# Designing a minibinder against Sorting nexin-3

The target is Sorting nexin-3: MADAKIDTSRLDAKPQSISDAYAVPANFLEIDITNPQTHGVGKKRYSDYEVRMKTNIPIFKQKESSVRRRYSDFEWLRTELERDSKIVVPTLPGKALKKMLPFRGDDGIFEDEFIEERRQGLEAFINRVAGHPLAQNERCLHMFLQEPIIDKNYVPGKVRNV

The starting design is a 72-residue minibinder: MDPDEQFAELKARYFPGGPTSDLDELYRILEETKALMREVAGEDDNLLALLSGFRDQVAERIEEVEAEIARQ

Predicted starting complex, target first:
């Protein structure tokens, strides 16, 4: 009987034991921007959107949240992330707006197109930002996604110290 | 001055006959755009969005001009 063995299988073997044995659900974070609403008239007119989050990632206190945010709230978040982290933060929806820079038309259909294009760009922005591990550790992101009212005088910082 | 007029002046300085290549002026335009964005935040979201796009356009132009200078 040949019992001599050189166990080099550890060098060539695919690791299948621990990952397969603990088949955990993949982390997910889904953020939808929906339900645009317009408020006010004239120059004080603004739109806000429902920002809905679902997640299983433990760093988030809420597994589901829904808050309303206006465009300036997204600009605030971009500014806070740029100041407080080393991430290259994505741009906000400005490419479609750049094409329309010469005109601030009064076309009702055109205004609706801006709202929808802005919604899509904001959704892309927040999903890229919130999907970034460094951004997930910033208090500003958690406040943006989960708190009904943003306290813009908050104390910046990390959620986890490790 | 009216923020819409301030933005129009920034655009005219950026496009005197085409996008400027004057780096000192581009940096001044960038800083003034940021200041105007702070002024209108929470007051005029549509203007803020236009300013945000313009800010990004100016920043991209600065990178283009700096890269051209570095090649020549």
């Amino acid at each position: 009987m040949a019992d001599a063995k050189i166990d080099t299988s550890r060098l060539d073997a695919k690791p299948q034991s621990i990952s397969d044995a603990y088949a955990v659900p993949a982390n997910f974070l889904e953020i939808d921007i929906t339900n645009p609403q317009t408020h006010g008239v004239g120059k004080k007119r603004y739109s806000d959107y429902e920002v809905r989050m679902k997640t299983n990632i433990p760093i988030f206190k809420q597994k589901e949240s829904s808050v309303r945010r206006r465009y300036s709230d997204f600009e605030w978040l971009r500014t806070e992330l740029e100041r407080d982290s080393k991430i290259v933060v994505p741009t906000l929806p400005g490419k479609a707006l750049k094409k329309m820079l010469p005109f601030r038309g009064d076309d009702g259909i055109f205004e609706d197109e801006f709202i929808e294009e802005r919604r899509q760009g904001l959704e892309a922005f927040i999903n890229r930002v919130a999907g970034h591990p460094l951004a997930q550790n910033e208090r500003c992101l958690h406040m943006f996604l989960q708190e009904p009212i943003i306290d813009k005088n908050y104390v910046p910082g990390k959620v986890r110290n490790v | 001055m009216d923020p819409d007029e301030q933005f129009a002046e920034l655009k005219a300085r950026y496009f005197p006959g085409g996008p400027t290549s004057d780096l000192d002026e581009l940096y001044r335009i960038l800083e003034e755009t940021k200041a105007l964005m702070r002024e209108v935040a929470g007051e005029d979201d549509n203007l803020l969005a236009l300013l945000s796009g313009f800010r990004d356009q100016v920043a991209e132009r600065i990178e283009e001009v700096e890269a051209e200078i570095a090649r020549q």

All structures and effects on binding described here are computed predictions, and none has been measured in a laboratory.

## The binder's helices opposite target E75 and R78

The first mutant, M37K+D56Q, is predicted to bind much more weakly than the starting design. In the binder's third helix, D56 forms a salt bridge with target R78 and rests against T91, while M37, in the second helix, grazes target E75. Glutamine gives up the charge behind that bridge, and lysine adds a positive charge. Either could be responsible, as the mutant has no reliable placement on the target. The starting design remains the template, the best design so far and the one that receives new replacements.

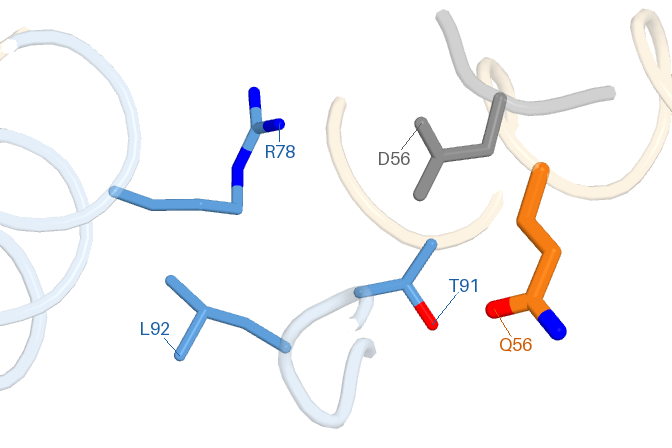
D56Q is shown with the old side chain in gray, the new one in orange and target residues R78, T91 and L92 in blue. In every panel, a dashed line is a polar contact in that particular model; the text goes by what most predictions agree on, which may be fewer bonds.

With M37K+L48V, predicted binding is again far weaker. Binder L48, in the third helix, lies against target Y71, S72 and E75. Valine is shorter and less suited to a helix, so it may fill this space poorly. No dependable complex emerges to check that idea, and M37K could also account for the loss.

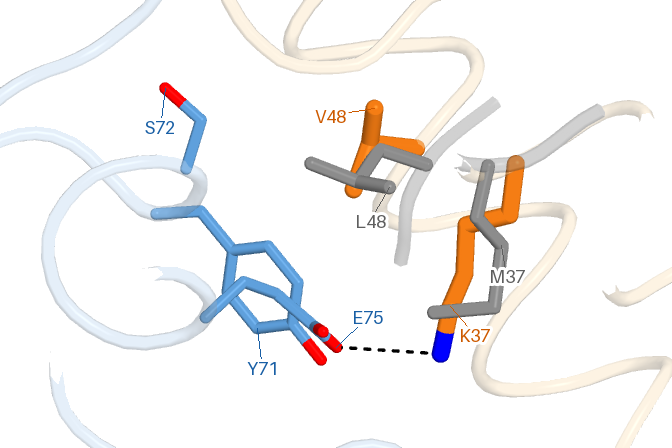
L48V and M37K appear with target Y71, S72 and E75.

S52F+Q57W underperforms the template in silico by a wide margin. Both positions lie in the binder's third helix, where S52 hydrogen bonds to target E75 and Q57 only brushes target K98. Phenylalanine cannot make the serine's bond, and two large rings may crowd this polar patch, though where they would sit is unresolved.

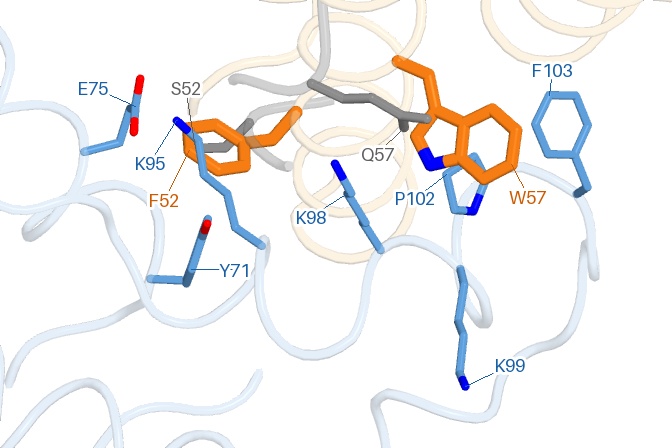
S52F and Q57W are drawn with target residues including Y71, E75 and K98.

The pair M37H+D44W is predicted to impair binding severely. Binder M37 makes only glancing contact with target E75, as does binder D44, in the loop before the third helix, with target K43. Such light contacts do not explain the drop, and the mutant's position is too uncertain to reveal new ones.

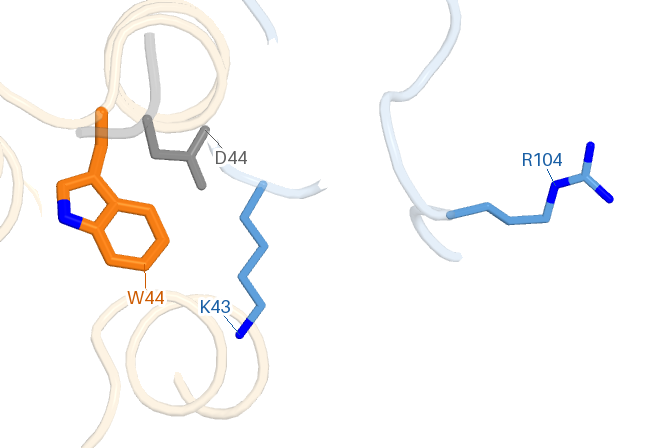
D44W is shown with target K43 and R104.

For L47Y+D56Q, predicted binding is weaker. Binder L47, in the third helix, has no consistent contact with the target, and the mutant finds no convincing fit. Glutamine at binder position 56 again removes the charge that pairs with target R78. That is a plausible cause, although the tyrosine's effect cannot be separated from it.

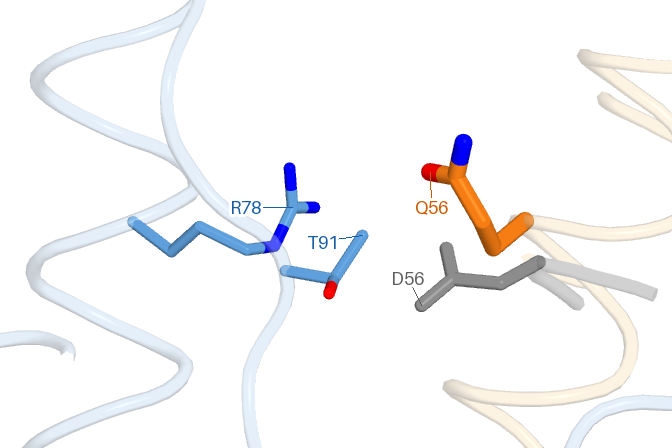
D56Q appears with target R78 and T91.

## The third helix and the surface around target Y71

N46T+A49L leaves predicted binding about the same. Near the start of the binder's third helix, N46 has no regular partner, whereas threonine rests on target I109. Leucine keeps the contact that A49 makes with target Y71, reaches R118 and shares a backbone hydrogen bond with K95.

Elsewhere, binder K11 gains a hydrogen bond to the backbone of target L101. Binder S52 now touches and hydrogen bonds to target Y71, while binder D45 stops leaning on that tyrosine. Added contacts need not make a better design, and neither replacement is kept.

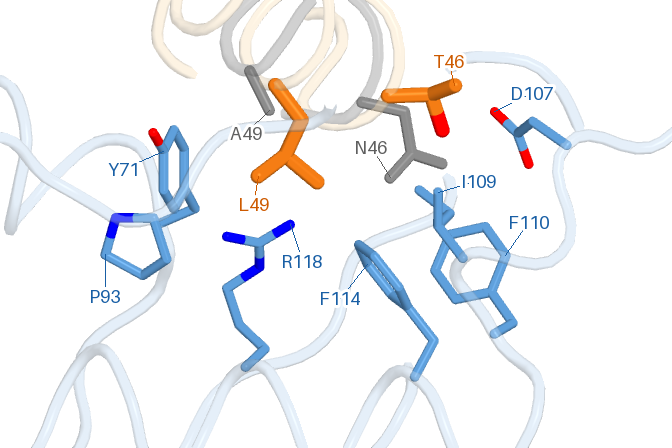
A49L and N46T are shown among target residues including Y71, I109 and R118.

D56F+Q57Y is predicted to weaken binding greatly. Phenylalanine removes the binder carboxylate that meets target R78, and tyrosine replaces a glutamine that only skims target K98. Aromatic rings can stack against positively charged side chains, but no trustworthy arrangement appears here. As with D56Q, the result is consistent with a need for negative charge at binder position 56.

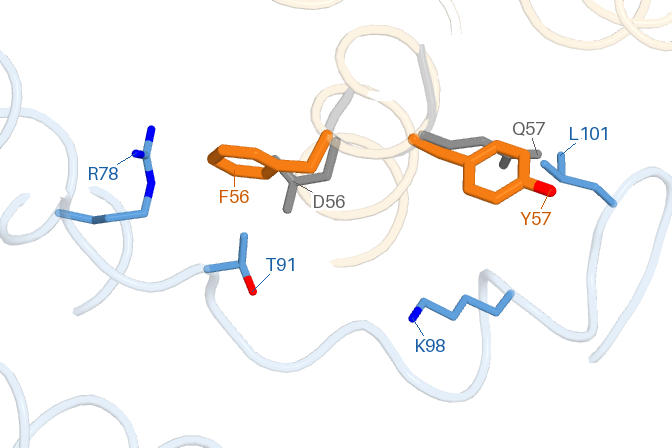
Q57Y and D56F are drawn with target R78, T91, K98 and L101.

Predicted binding is much weaker for E43I+L48Y. Binder E43 sits in the loop, in faint contact with target K43, K44 and R70, while binder L48 nestles against target Y71, S72 and E75. The mutant cannot be placed with any certainty. Tyrosine may be too bulky where valine was perhaps too small, though both came with a second replacement.

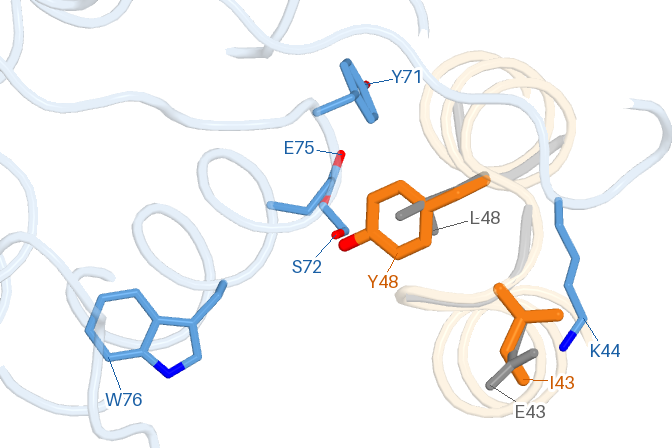
L48Y and E43I are laid onto the template's pose, with target K44, Y71, S72, E75 and W76.

E43L+N46D is predicted to bind more tightly than the template. Where the binder's asparagine had no steady partner, D46 forms salt bridges with target R45 and R118, and binder L50 also settles against target A96. Binder L43 remains at the fringe of target K43 and R70. An acid between two arginines is the likelier source of the gain, although the replacements arrive together. Both are carried into the new template.

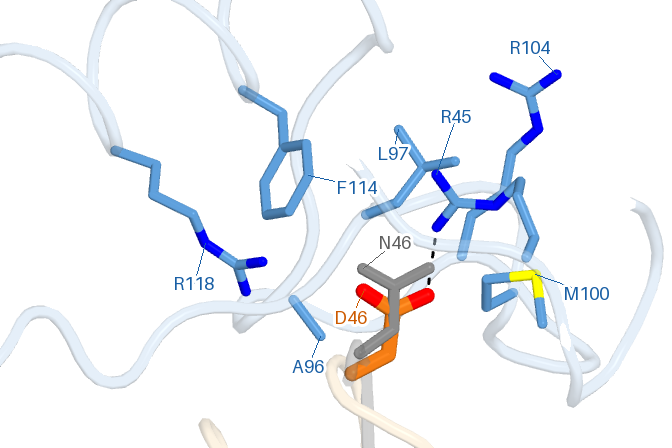
N46D is shown with target residues including R45, A96, L97 and R118.

## The loop and the charged residues around it

On this template, G42L+L48K is predicted to impair binding sharply. The binder's loop residue G42 lies just within reach of target R70 and S72, and leucine there would restrict the backbone. Lysine at binder position 48 puts a charge where a hydrophobic side chain met target Y71. Even with target E75 nearby as a possible partner, no well-defined complex results.

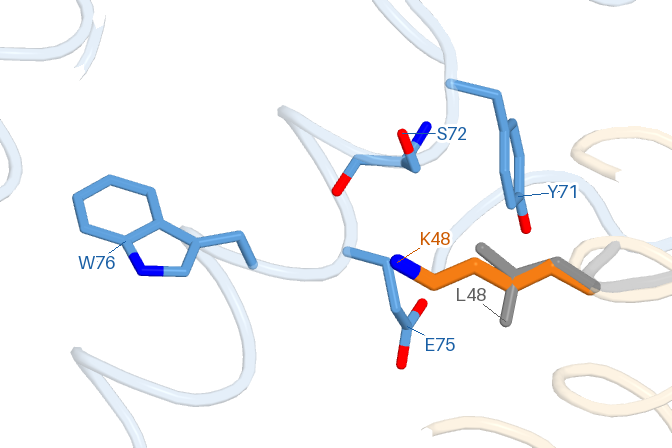
L48K is overlaid on the template's pose beside target Y71, S72, E75 and W76.

D44Y+D56N underperforms heavily in silico. Binder D44 hardly engages target K43, whereas D56 has its bridge to target R78 and its contact with T91. Asparagine is nearly the same shape as aspartate but neutral, which suggests that charge matters at position 56. The mutant's placement is unreliable, however, and the loop tyrosine may contribute.

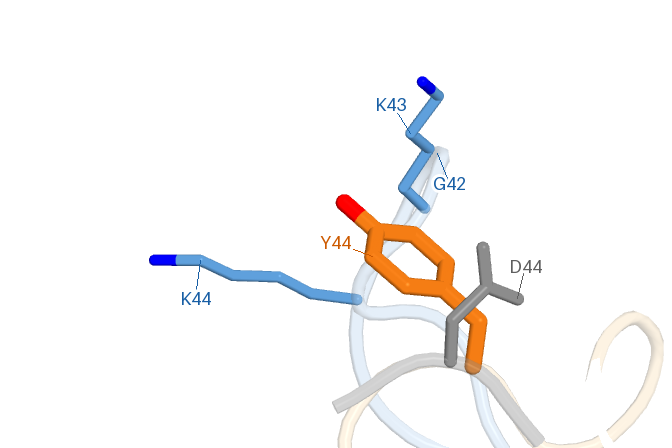
D44Y is laid onto the template's pose with target G42, K43 and K44.

With D4E+D46Y, predicted binding is far weaker. D4, in the binder's first helix, forms a salt bridge with target K43, and glutamate preserves its charge. Tyrosine at binder position 46 cannot keep the bridges to target R45 and R118. That makes it the stronger suspect, though there is no firm model of the new contacts.

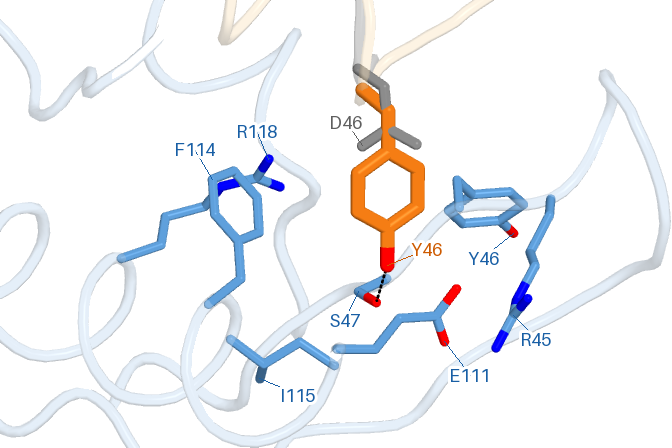
D46Y appears among target residues including R45, F114 and R118.

The mutant L43P+S52Q is predicted to bind much more weakly. Binder L43 has only marginal contact with target K43 and R70, but proline would constrain the loop. Glutamine can form hydrogen bonds, yet it may be too long to reproduce the one from binder S52 to target E75. How this mutant would dock remains unclear.

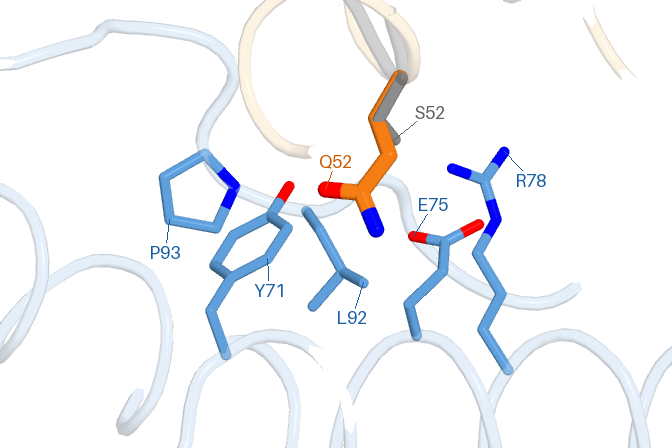
S52Q is superimposed on the template's pose with target Y71, E75, R78, L92 and P93.

D44H+R55G is predicted to weaken binding substantially, and no clear binding geometry survives. In the template's third helix, R55 sits near the like charge of target R78 but also forms salt bridges with target E75 and E82. Glycine removes those attractions along with the repulsion and may loosen the helix. Histidine meanwhile replaces a loop acid that only grazes target K43.

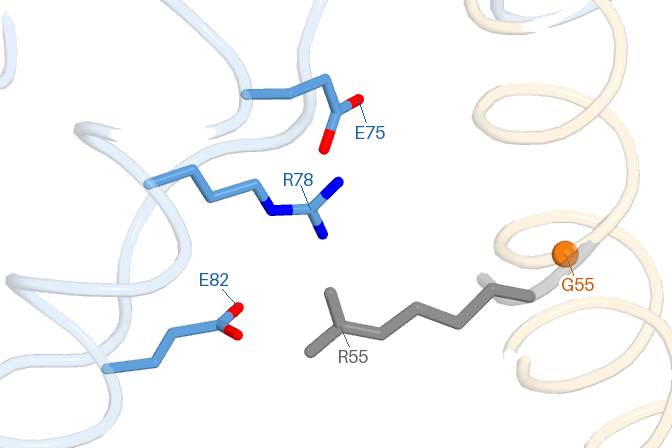
R55G is shown with target E75, R78 and E82.

Predicted binding is also much weaker with D45Y+R55W. At the start of the third helix, binder D45 forms a salt bridge with target R70, hydrogen bonds to the backbone of target Y71 and lies against target Y46 and Y71. Aromatic rings supply neither its charge nor the one that binder R55 offers target E75 and E82. This may be why the mutant has no settled position.

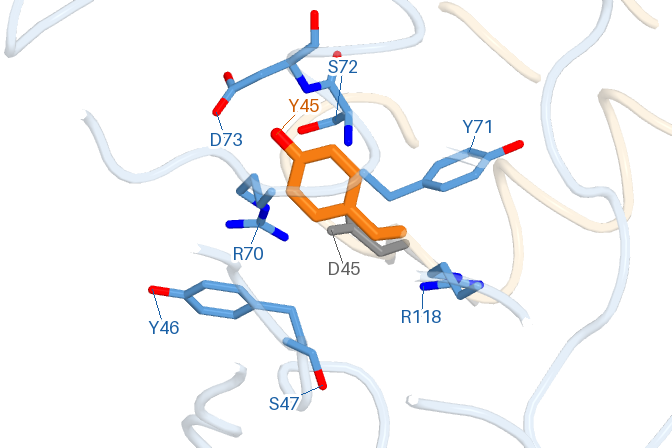
D45Y is laid onto the template's pose among target residues including Y46, R70 and Y71.

G42E+D44N underperforms the template by a large margin in silico. The binder's new E42 gains a salt bridge to target K152 but also approaches the negative charge of target D73, and N44 loses the light contact with target K43. Two other salt bridges disappear, from binder D2 to target K43 and from binder R55 to target E82. The altered loop may shift the binder enough to outweigh its new ion pair.

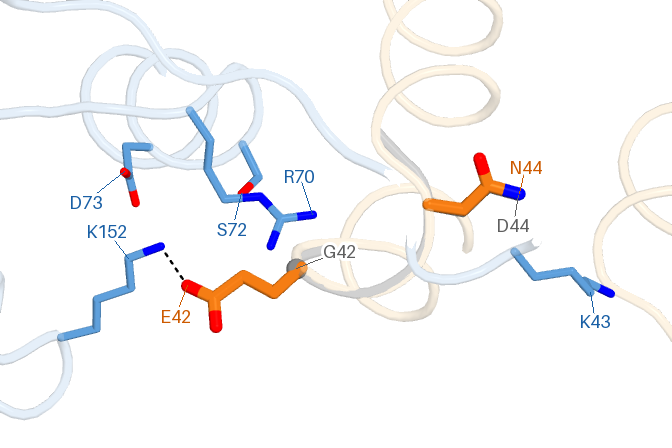
G42E and D44N are drawn with target K43, R70, S72, D73 and K152.

## The target's arginines R45, R118 and R70

D2E+D46Y is predicted to bind far more weakly. Near the binder's N terminus, D2 pairs with target K43, and glutamate retains the charge for that. Tyrosine again removes the binder acid that joins target R45 and R118, and again no credible complex forms. Two large losses with different conservative companions point toward D46Y without isolating it.

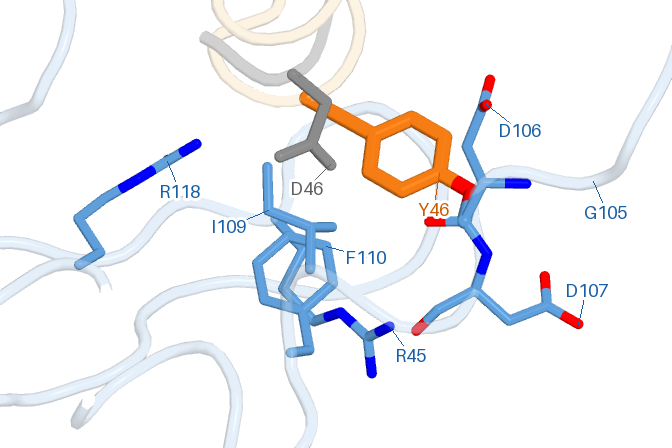
D46Y is shown with target residues including R45, I109, F110 and R118.

D46N+E66K is predicted to impair binding. Binder position 66, far along the third helix, makes no lasting target contact with either side chain. Asparagine at binder position 46 touches target I109 in place of the bridges to R45 and R118, and binder L50 leaves target A96. Because asparagine is so close to aspartate in size, this supports a role for the charge, though an indirect effect of E66K is possible.

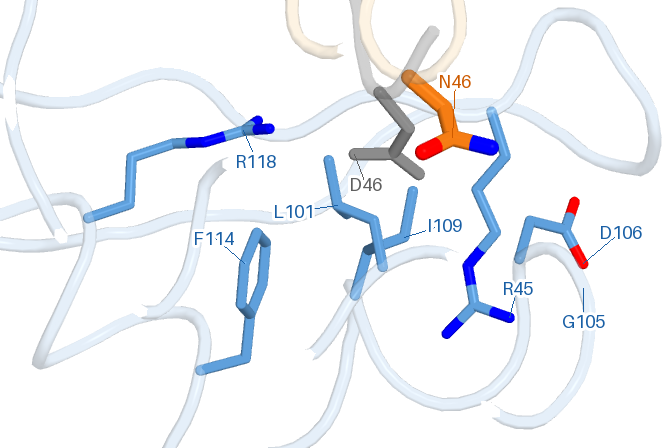
D46N appears with target residues including R45, I109, F114 and R118.

With A41S+L43G, predicted binding is much stronger. In the binder's loop, S41 only brushes target S72, just as alanine did. G43 exchanges the leucine's faint contacts for a hydrogen bond from its own backbone to target R70, and binder S52 gains a hydrogen bond to target R78. Glycine can adopt backbone angles that other residues resist, so it may let the loop seat more closely, although the serine could also contribute. Both replacements are kept.

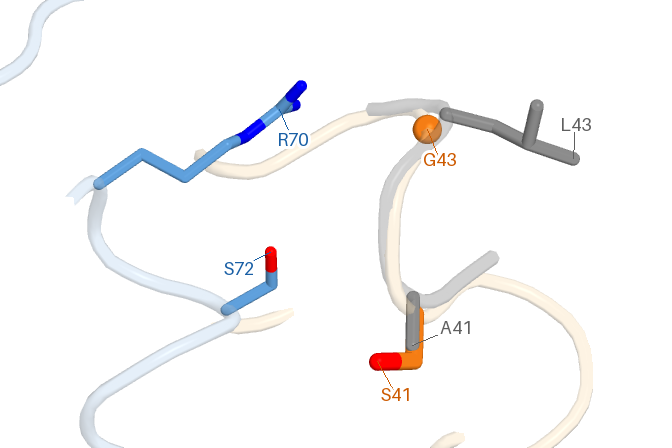
L43G and A41S are shown with target R70 and S72.

## The whole interface

The best design overall is A41S+E43G+N46D relative to the start. It is predicted to bind much more tightly than the starting design, and its interface is modelled with confidence.

Its sequence is: MDPDEQFAELKARYFPGGPTSDLDELYRILEETKALMREVSGGDDDLLALLSGFRDQVAERIEEVEAEIARQ

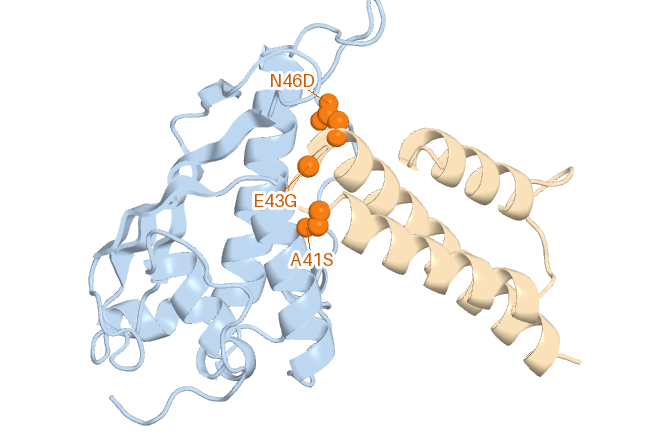
The final complex has the target in pale blue and the binder in pale orange, with side chains that differ from the start as orange spheres.

The predictions favor a binder whose third helix presents a compact hydrophobic patch with matched charges on either side. In the middle, binder L48 and A49 rest on target Y71 and binder L50 on target A96, while M37 reaches from the second helix to target E75. A small polar serine at binder position 52 hydrogen bonds to both target E75 and R78.

At one end, the predictions favor short acidic side chains at binder positions 45 and 46. D45 engages target R70 and the backbone of Y71. In the final complex, D46 pairs with target R118, lies against A96 and L97, and hydrogen bonds to the backbone of L97 and K98. At the other end, they favor a binder arginine at 55 for target E75 and E82, and an aspartate at 56 for target R78. The binder loop leading into this helix does best with small residues, S41, G42 and G43, which leave its backbone free to meet target R70.

Since every mutant carries two replacements, advice on any single position is an inference. Within that limit, the predictions argue against neutralizing binder D45, D46 or D56, and against replacing M37, G42, D44, L48 or R55. They also disfavor enlarging S52 or putting large aromatic rings where the binder's charged and polar side chains already have partners.